The target is a KTSC domain-containing protein from Bacteroidota, possibly just one domain of it.

Target sequence: MPSSVVLRINYHLELKALTVTFISGEIYLYENVPEKIYKEFKASVSKGNYLNRKIKKCYRAKKVL

Starting nanobody, numbered sequentially rather than by an antibody scheme: QVQLVESGGGSAQPGGSLRLSCAVSGSGLRPLEVGWFRQAPGKQRELVARINTEYNETNYADSVKGRFTISRDNGWNTVYLQSNSLKPEDSAVYYCNVFGYNRRIRRLSTYWGQGTQVTVSS

Computed backbone of the complex, before any changes:
Amino acid sequence: MPSSVVLRINYHLELKALTVTFISGEIYLYENVPEKIYKEFKASVSKGNYLNRKIKKCYRAKKVL
Amino acid sequence: QVQLVESGGGSAQPGGSLRLSCAVSGSGLRPLEVGWFRQAPGKQRELVARINTEYNETNYADSVKGRFTISRDNGWNTVYLQSNSLKPEDSAVYYCNVFGYNRRIRRLSTYWGQGTQVTVSS
Repeated sequence: MPSSVVLRINYHLELKALTVTFISGEIYLYENVPEKIYKEFKASVSKGNYLNRKIKKCYRAKKVL
Repeated sequence: QVQLVESGGGSAQPGGSLRLSCAVSGSGLRPLEVGWFRQAPGKQRELVARINTEYNETNYADSVKGRFTISRDNGWNTVYLQSNSLKPEDSAVYYCNVFGYNRRIRRLSTYWGQGTQVTVSS
């Protein structure tokens, strides 16, 4: 579980790259994320729950900020 | 080449104001998260203020809420931090930061300025 609450998410289709921005100021980059997964994440009721159950399990994170 | 150049730092009295500017140069950069961080001696760098370019949402550290305002021009070529009601604990080096898409290298990247000193006398 991240140390802070998810503030927003962004997706770059050309790169298949998902970024997750936290209230703490941190930004994590997830590469090789299909657009379908981004759309499910964006539509989820709890961004924190979806991140922990799906994104972190399936995709490698890179802290970029 | 993406460059961030801060200006507007200097000395202020308690209760005073400073307006920090960050000139963003380099063709092909599409900013996504733009903000200001600061670092006082012996402390970790901390987020001060940030604005998301897609949603135009702003976020502030609790310590500066109501006193500092982040803004920018329409083209994101200049980002500002209006720093009012300054306190000695606001003394730090202030850094401009941009996270964005660099079209020339086709990557999401983070860029930092060199920093500008803000000193509020006690």

All structures here are computer models, and the binding effects are predicted from them rather than measured.

## Mutant 1: position 50

The first mutant has valine in place of Arg50, a CDR2 residue that lies against the target's Gly25 and hydrogen-bonds to its backbone. Its predicted affinity falls far short of the starting design's. No reliable binding pose emerges. Valine's side chain cannot donate a hydrogen bond, so the link to Gly25 may be what is missing.

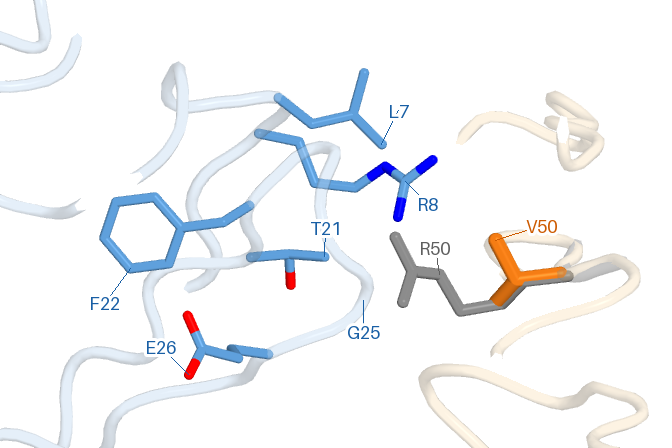
Valine in place of Arg50, overlaid on the earlier pose, with the old side chain gray, the new one orange, and target residues including Thr21 and Gly25 blue. Dashes in these pictures mark polar contacts in a single prediction; the text goes by what most predictions agree on, which may be fewer bonds.

## Mutant 2: positions 52 and 106

Here we have aspartate in place of Asn52, which rests on the target's Arg8, and isoleucine in place of Arg106, which grazes its Leu15. Predicted binding is about the same as for the best design so far, still the starting one. Both new residues keep the old contacts, and Asp52 forms no salt bridge despite sitting beside Arg8.

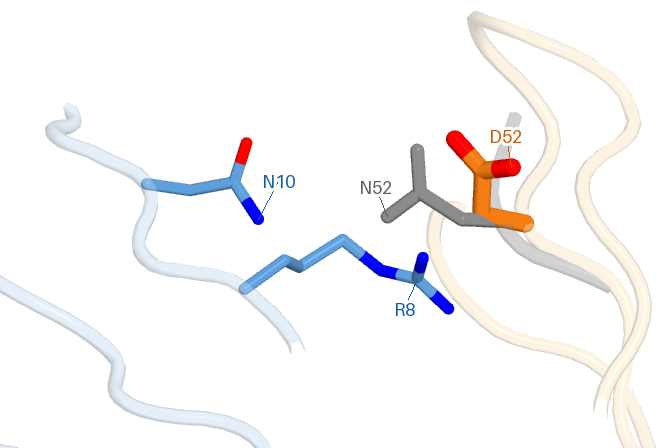
Aspartate in place of Asn52, with the target's Arg8 and Asn10.

## Mutant 3: position 54

Next is aspartate in place of Glu54, which hydrogen-bonds to the target's Asn10. The calculation leaves binding essentially unchanged. The shorter acid only brushes Asn10, suggesting that this hydrogen bond contributes little.

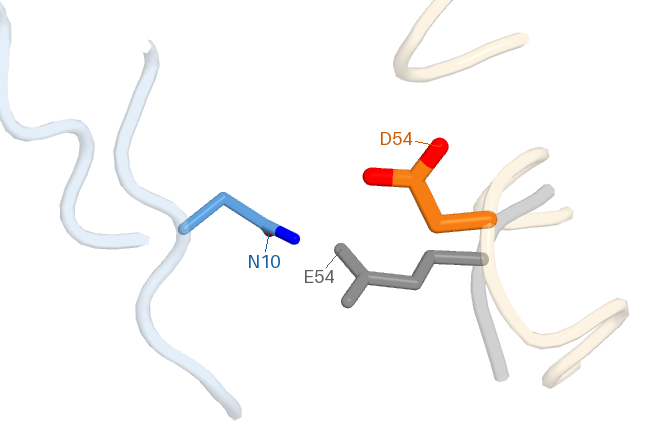
Aspartate in place of Glu54, with the target's Asn10.

## Mutant 4: positions 33 and 52

This mutant combines asparagine in place of Glu33 with phenylalanine in place of Asn52. Both old residues touch the target's Arg8, Glu33 through a salt bridge, and Glu33 also meets its Ile27. Judged against the best design so far, the modelled hold is looser. The pose is uncertain, and although losing Glu33's reach and charge could matter, the substitutions cannot be separated.

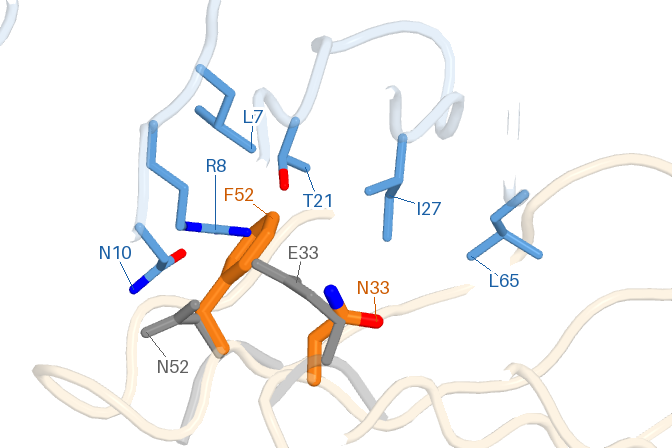
Asparagine in place of Glu33 and phenylalanine in place of Asn52, overlaid on the earlier pose near the target's Arg8 and Ile27.

## Mutant 5: positions 50, 55 and 110

Now we have lysine in place of Arg50, serine in place of Tyr55 and arginine in place of Thr110. On the target, Arg50 and Thr110 hydrogen-bond to the backbones of Gly25 and Val64 respectively, while Tyr55 skims Arg8 and Asn10. The mutant is predicted to bind far worse, and has no dependable pose. Keeping a positive charge at 50 is not enough in this combination.

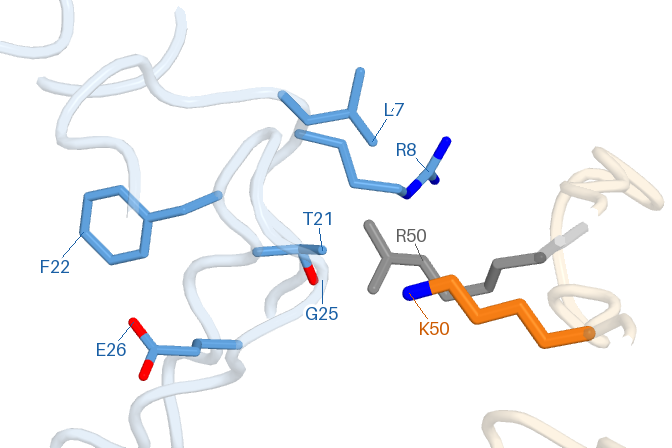
Lysine in place of Arg50, near the target's Thr21 and Gly25.

## Mutant 6: positions 32, 57 and 108

The substitutions are histidine in place of Leu32, aspartate in place of Glu57 and methionine in place of Leu108. Leu32 has no consistent contact, Glu57 pairs with the target's Arg8, and Leu108 covers its His12 and Leu15. Predicted affinity worsens. His32 reaches His12, Asp57 keeps the salt bridge and Met108 adds the target's Leu29. The binder's Tyr101 loses His12 and its Asn59 stops hydrogen-bonding to Arg8, but mutant 2 tolerates those same losses, so the cause is unclear.

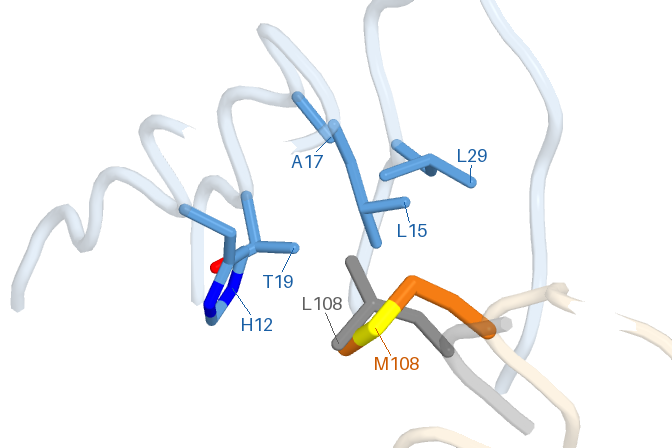
Methionine in place of Leu108, with the target's His12, Leu15 and Leu29.

## Mutant 7: position 50

This one has histidine in place of Arg50, the partner of the target's Gly25. Its computed affinity trails that of the best design so far. There is no trustworthy pose, but histidine may be too short to reach that backbone.

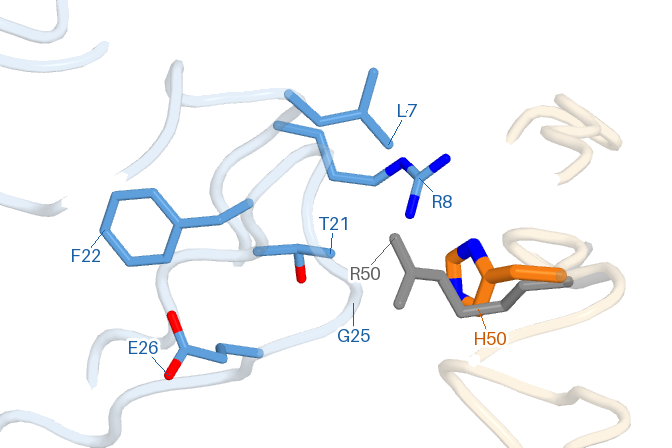
Histidine in place of Arg50, overlaid on the earlier pose near the target's Thr21 and Gly25.

## Mutant 8: position 99

Here is tyrosine in place of Phe99, a CDR3 residue lying across the target's Thr19, Ile27 and Val64. The prediction is much tighter binding, making this the best design so far. The ring keeps its contacts and gains a hydrogen bond to Thr19, while the binder's Glu33 now meets the target's Thr21. Tyrosine probably suits this patch because it serves both the greasy side chains and the threonine hydroxyl.

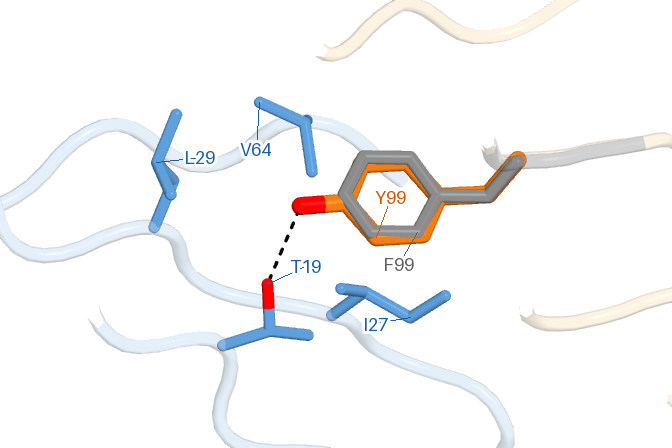
Tyrosine in place of Phe99, with the target's Thr19, Ile27 and Val64.

## Mutant 9: positions 50 and 54

On the Tyr99 design come tyrosine in place of Arg50 and proline in place of Glu54. Arg50 contacts the target's Gly25 and Ile27, and Glu54 hydrogen-bonds to its Asn10. The calculation weakens binding greatly and finds no convincing pose. Removing the arginine may again be responsible, though proline could also distort CDR2.

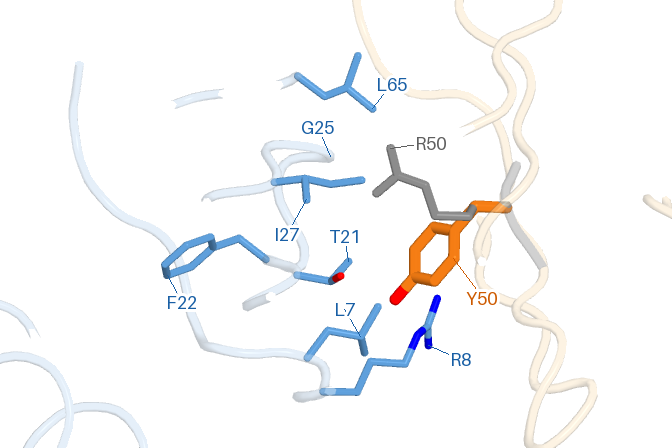
Tyrosine in place of Arg50, overlaid on the earlier pose near the target's Gly25 and Ile27.

## Mutant 10: positions 52 and 55

This mutant has phenylalanine in place of Asn52 and aspartate in place of Tyr55. Both old residues lean on the target's Arg8, with Asn52 hydrogen-bonding to its Asn10 and Tyr55 to its Ile9 backbone. The modelled hold is firmer than that of the best design so far, so both substitutions stay. Phe52 spreads over the target's Leu7, Arg8 and Thr21, and Asp55 forms a salt bridge with Arg8 as the binder's Glu33 gives one up. Wider nonpolar contact and the new charge pairing could each help.

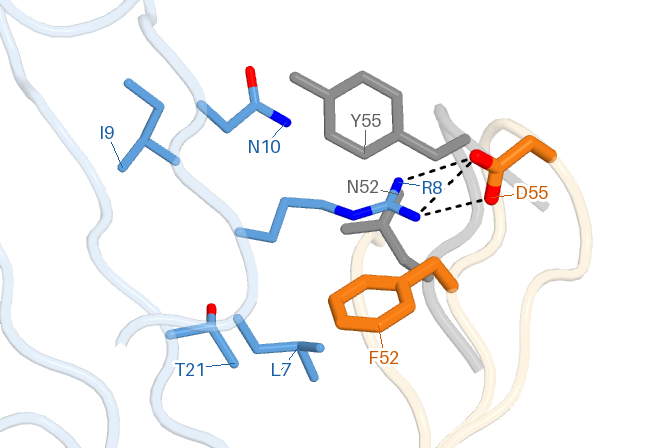
Phenylalanine in place of Asn52 and aspartate in place of Tyr55, with the target's Leu7, Arg8 and Thr21.

## Mutant 11: position 108

Next comes proline in place of Leu108, which sits against the target's His12, Leu15 and Leu29. Next to the best design so far, it is predicted to bind worse. Proline touches the same residues, and the binder's Arg107 even gains a salt bridge to the target's Glu31, so the contacts don't explain the drop.

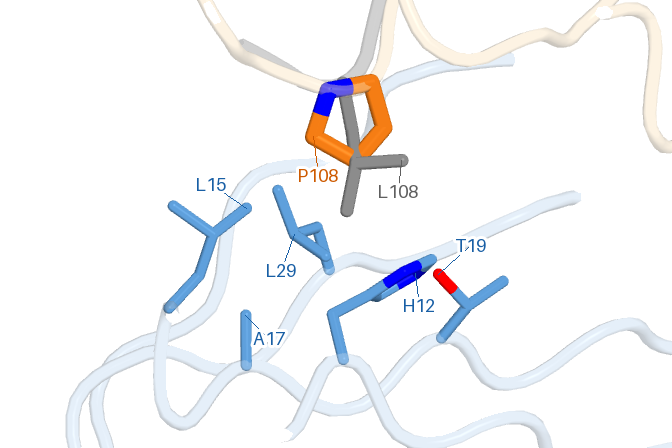
Proline in place of Leu108, with the target's His12, Leu15 and Leu29.

## Mutant 12: position 99

Now it is leucine in place of Tyr99, which hydrogen-bonds to the target's Thr19 and covers its Ile27 and Val64. Predicted affinity drops sharply. The pose shifts, and Leu99 makes only glancing contact with the target's Thr19 and Leu29. Hydrophobicity without the ring and hydroxyl seems insufficient.

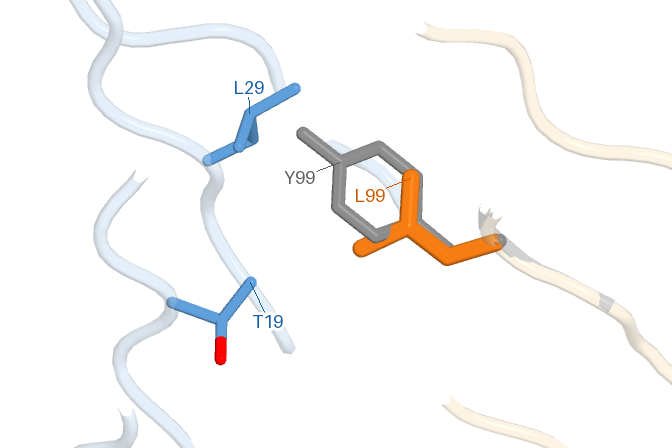
Leucine in place of Tyr99, with the old binder overlaid on the new pose near the target's Thr19 and Leu29.

## Mutant 13: positions 50, 97 and 110

The substitutions are valine in place of Arg50, arginine in place of Asn97 and alanine in place of Thr110. On the target, Arg50 touches Thr21 and hydrogen-bonds to Gly25, Asn97 touches Leu65, and Thr110 touches Val64. The computed affinity exceeds that of the best design so far, and all three carry forward.

Val50 and Ala110 make little contact, but Arg97 lies on the target's Ile27 and takes over the hydrogen bond to the Gly25 backbone. That handover may be why the valine from mutant 1 is now tolerated, though no mutant tests Arg97 alone.

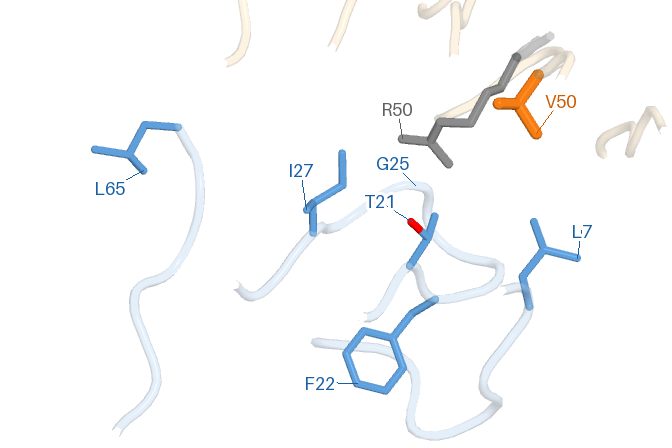
Valine in place of Arg50, near the target's Leu7, Gly25 and Ile27.

## Mutant 14: positions 52, 59 and 101

Here we have tyrosine in place of Phe52, tryptophan in place of Asn59 and aspartate in place of Tyr101. On the target, Phe52 touches Leu7 and Arg8, Asn59 touches Leu7, and Tyr101 covers His12 and Leu15. The prediction is looser binding than the best design so far. Trp59 adds the target's Ile23, but Tyr52 loses Leu7, and Asp101 sits near the target's Glu14, where like charges may repel.

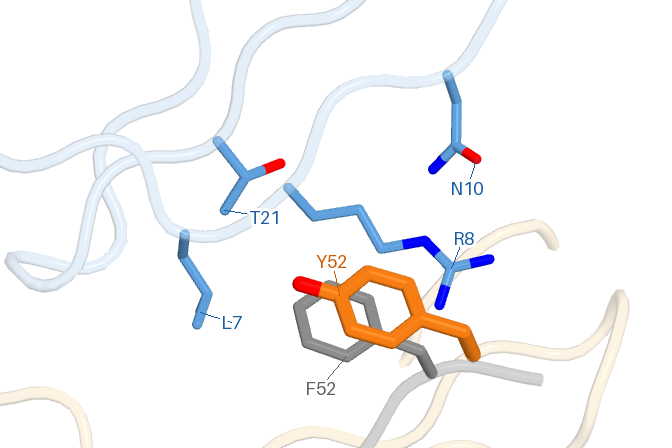
Tyrosine in place of Phe52, with the target's Leu7 and Arg8.

## Mutant 15: positions 33, 97 and 108

This mutant has aspartate in place of Glu33, lysine in place of Arg97 and lysine in place of Leu108. Glu33 and Arg97 both touch the target's Ile27 and hydrogen-bond to its Thr21 and Gly25 respectively, while Leu108 meets its Leu15 and Leu29. The calculation gives much weaker binding and no credible pose. The first two substitutions keep their charge but may lack reach, and the third puts a charge against leucines.

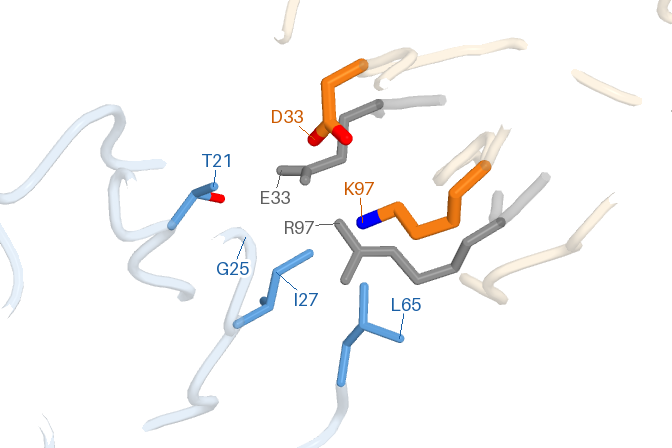
Lysine in place of Arg97 and aspartate in place of Glu33, near the target's Thr21, Gly25 and Ile27.

## Mutant 16: positions 57, 99 and 101

Next are methionine in place of Glu57, leucine in place of Tyr99 and aspartate in place of Tyr101. On the target, Glu57 pairs with Arg8, Tyr99 spans Thr19, Ile27 and Val64, and Tyr101 covers His12 and Leu15. Against the best design so far, the modelled hold is far looser. Met57 trades the salt bridge for contact with the target's Leu7, and Leu99 keeps only Ile27. Asp101 hydrogen-bonds to His12 but again approaches the target's Glu14. Given mutant 12, Leu99 probably accounts for some of the loss.

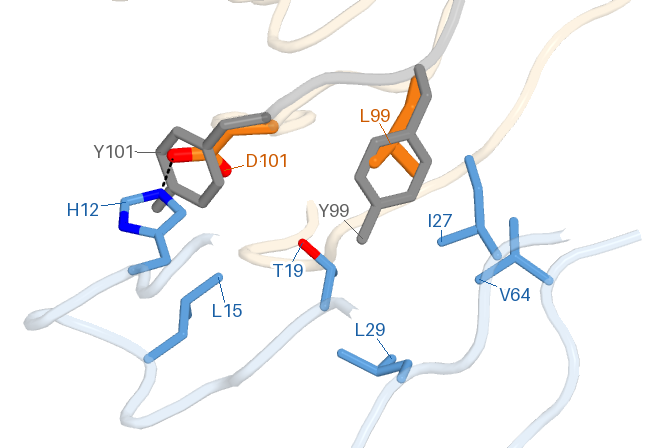
Leucine in place of Tyr99 and aspartate in place of Tyr101, with the target's His12, Leu15, Thr19 and Ile27.

## Mutant 17: position 33

Here is phenylalanine in place of Glu33, which hydrogen-bonds to the target's Thr21 and touches its Ile27. It is predicted to bind far worse than the best design so far. Phe33 keeps Ile27 but loses Thr21, and the binder's Arg97 swings from the target's Gly25 to its Val64 backbone. The ring probably both removes a useful polar contact and displaces its neighbor.

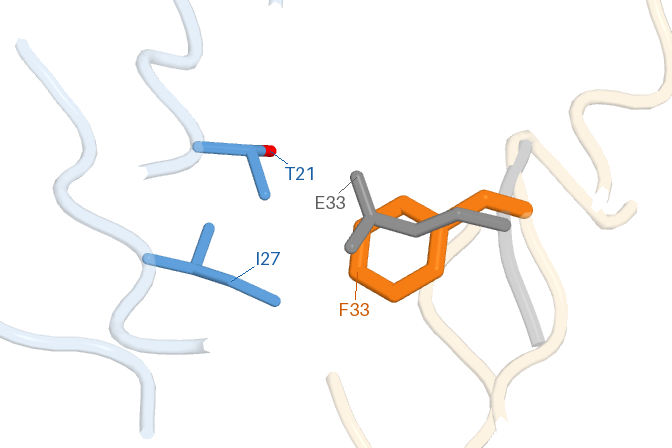
Phenylalanine in place of Glu33, with the target's Thr21 and Ile27.

## The overall best design

Mutant 13 is the overall best, with a confidently modelled interface and far stronger predicted binding than the start. It carries Val50, Phe52, Asp55, Arg97, Tyr99 and Ala110.

Final sequence: QVQLVESGGGSAQPGGSLRLSCAVSGSGLRPLEVGWFRQAPGKQRELVAVIFTEDNETNYADSVKGRFTISRDNGWNTVYLQSNSLKPEDSAVYYCRVYGYNRRIRRLSAYWGQGTQVTVSS

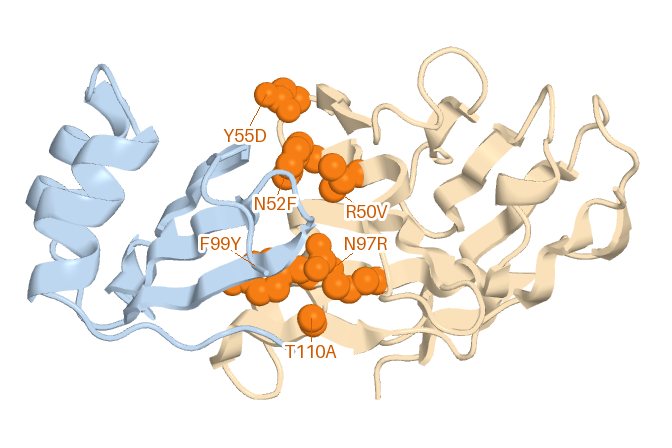
The final complex, with the target pale blue, the binder pale orange and the side chains that differ from the start as orange spheres.

## What this target wants

Most clearly, the predictions favor tyrosine at binder position 99, covering the target's Ile27 and Val64 while hydrogen-bonding to its Thr19. They also favor glutamate at 33 for the target's Thr21, and an arginine that reaches its Gly25 backbone, from either 50 or 97.

Around the target's Arg8, the favored design offers acids at 54, 55 and 57, plus a phenylalanine at 52 that also covers Leu7. The target's His12, Leu15 and Leu29 patch appears to suit tyrosine at 101 and leucine at 108.

The predictions argue against removing the arginine at Gly25 without a replacement, and against leucine at 99, phenylalanine at 33 or proline at 108. An acid at 101, close to the target's Glu14, also looks unfavorable, although it appears only alongside other substitutions.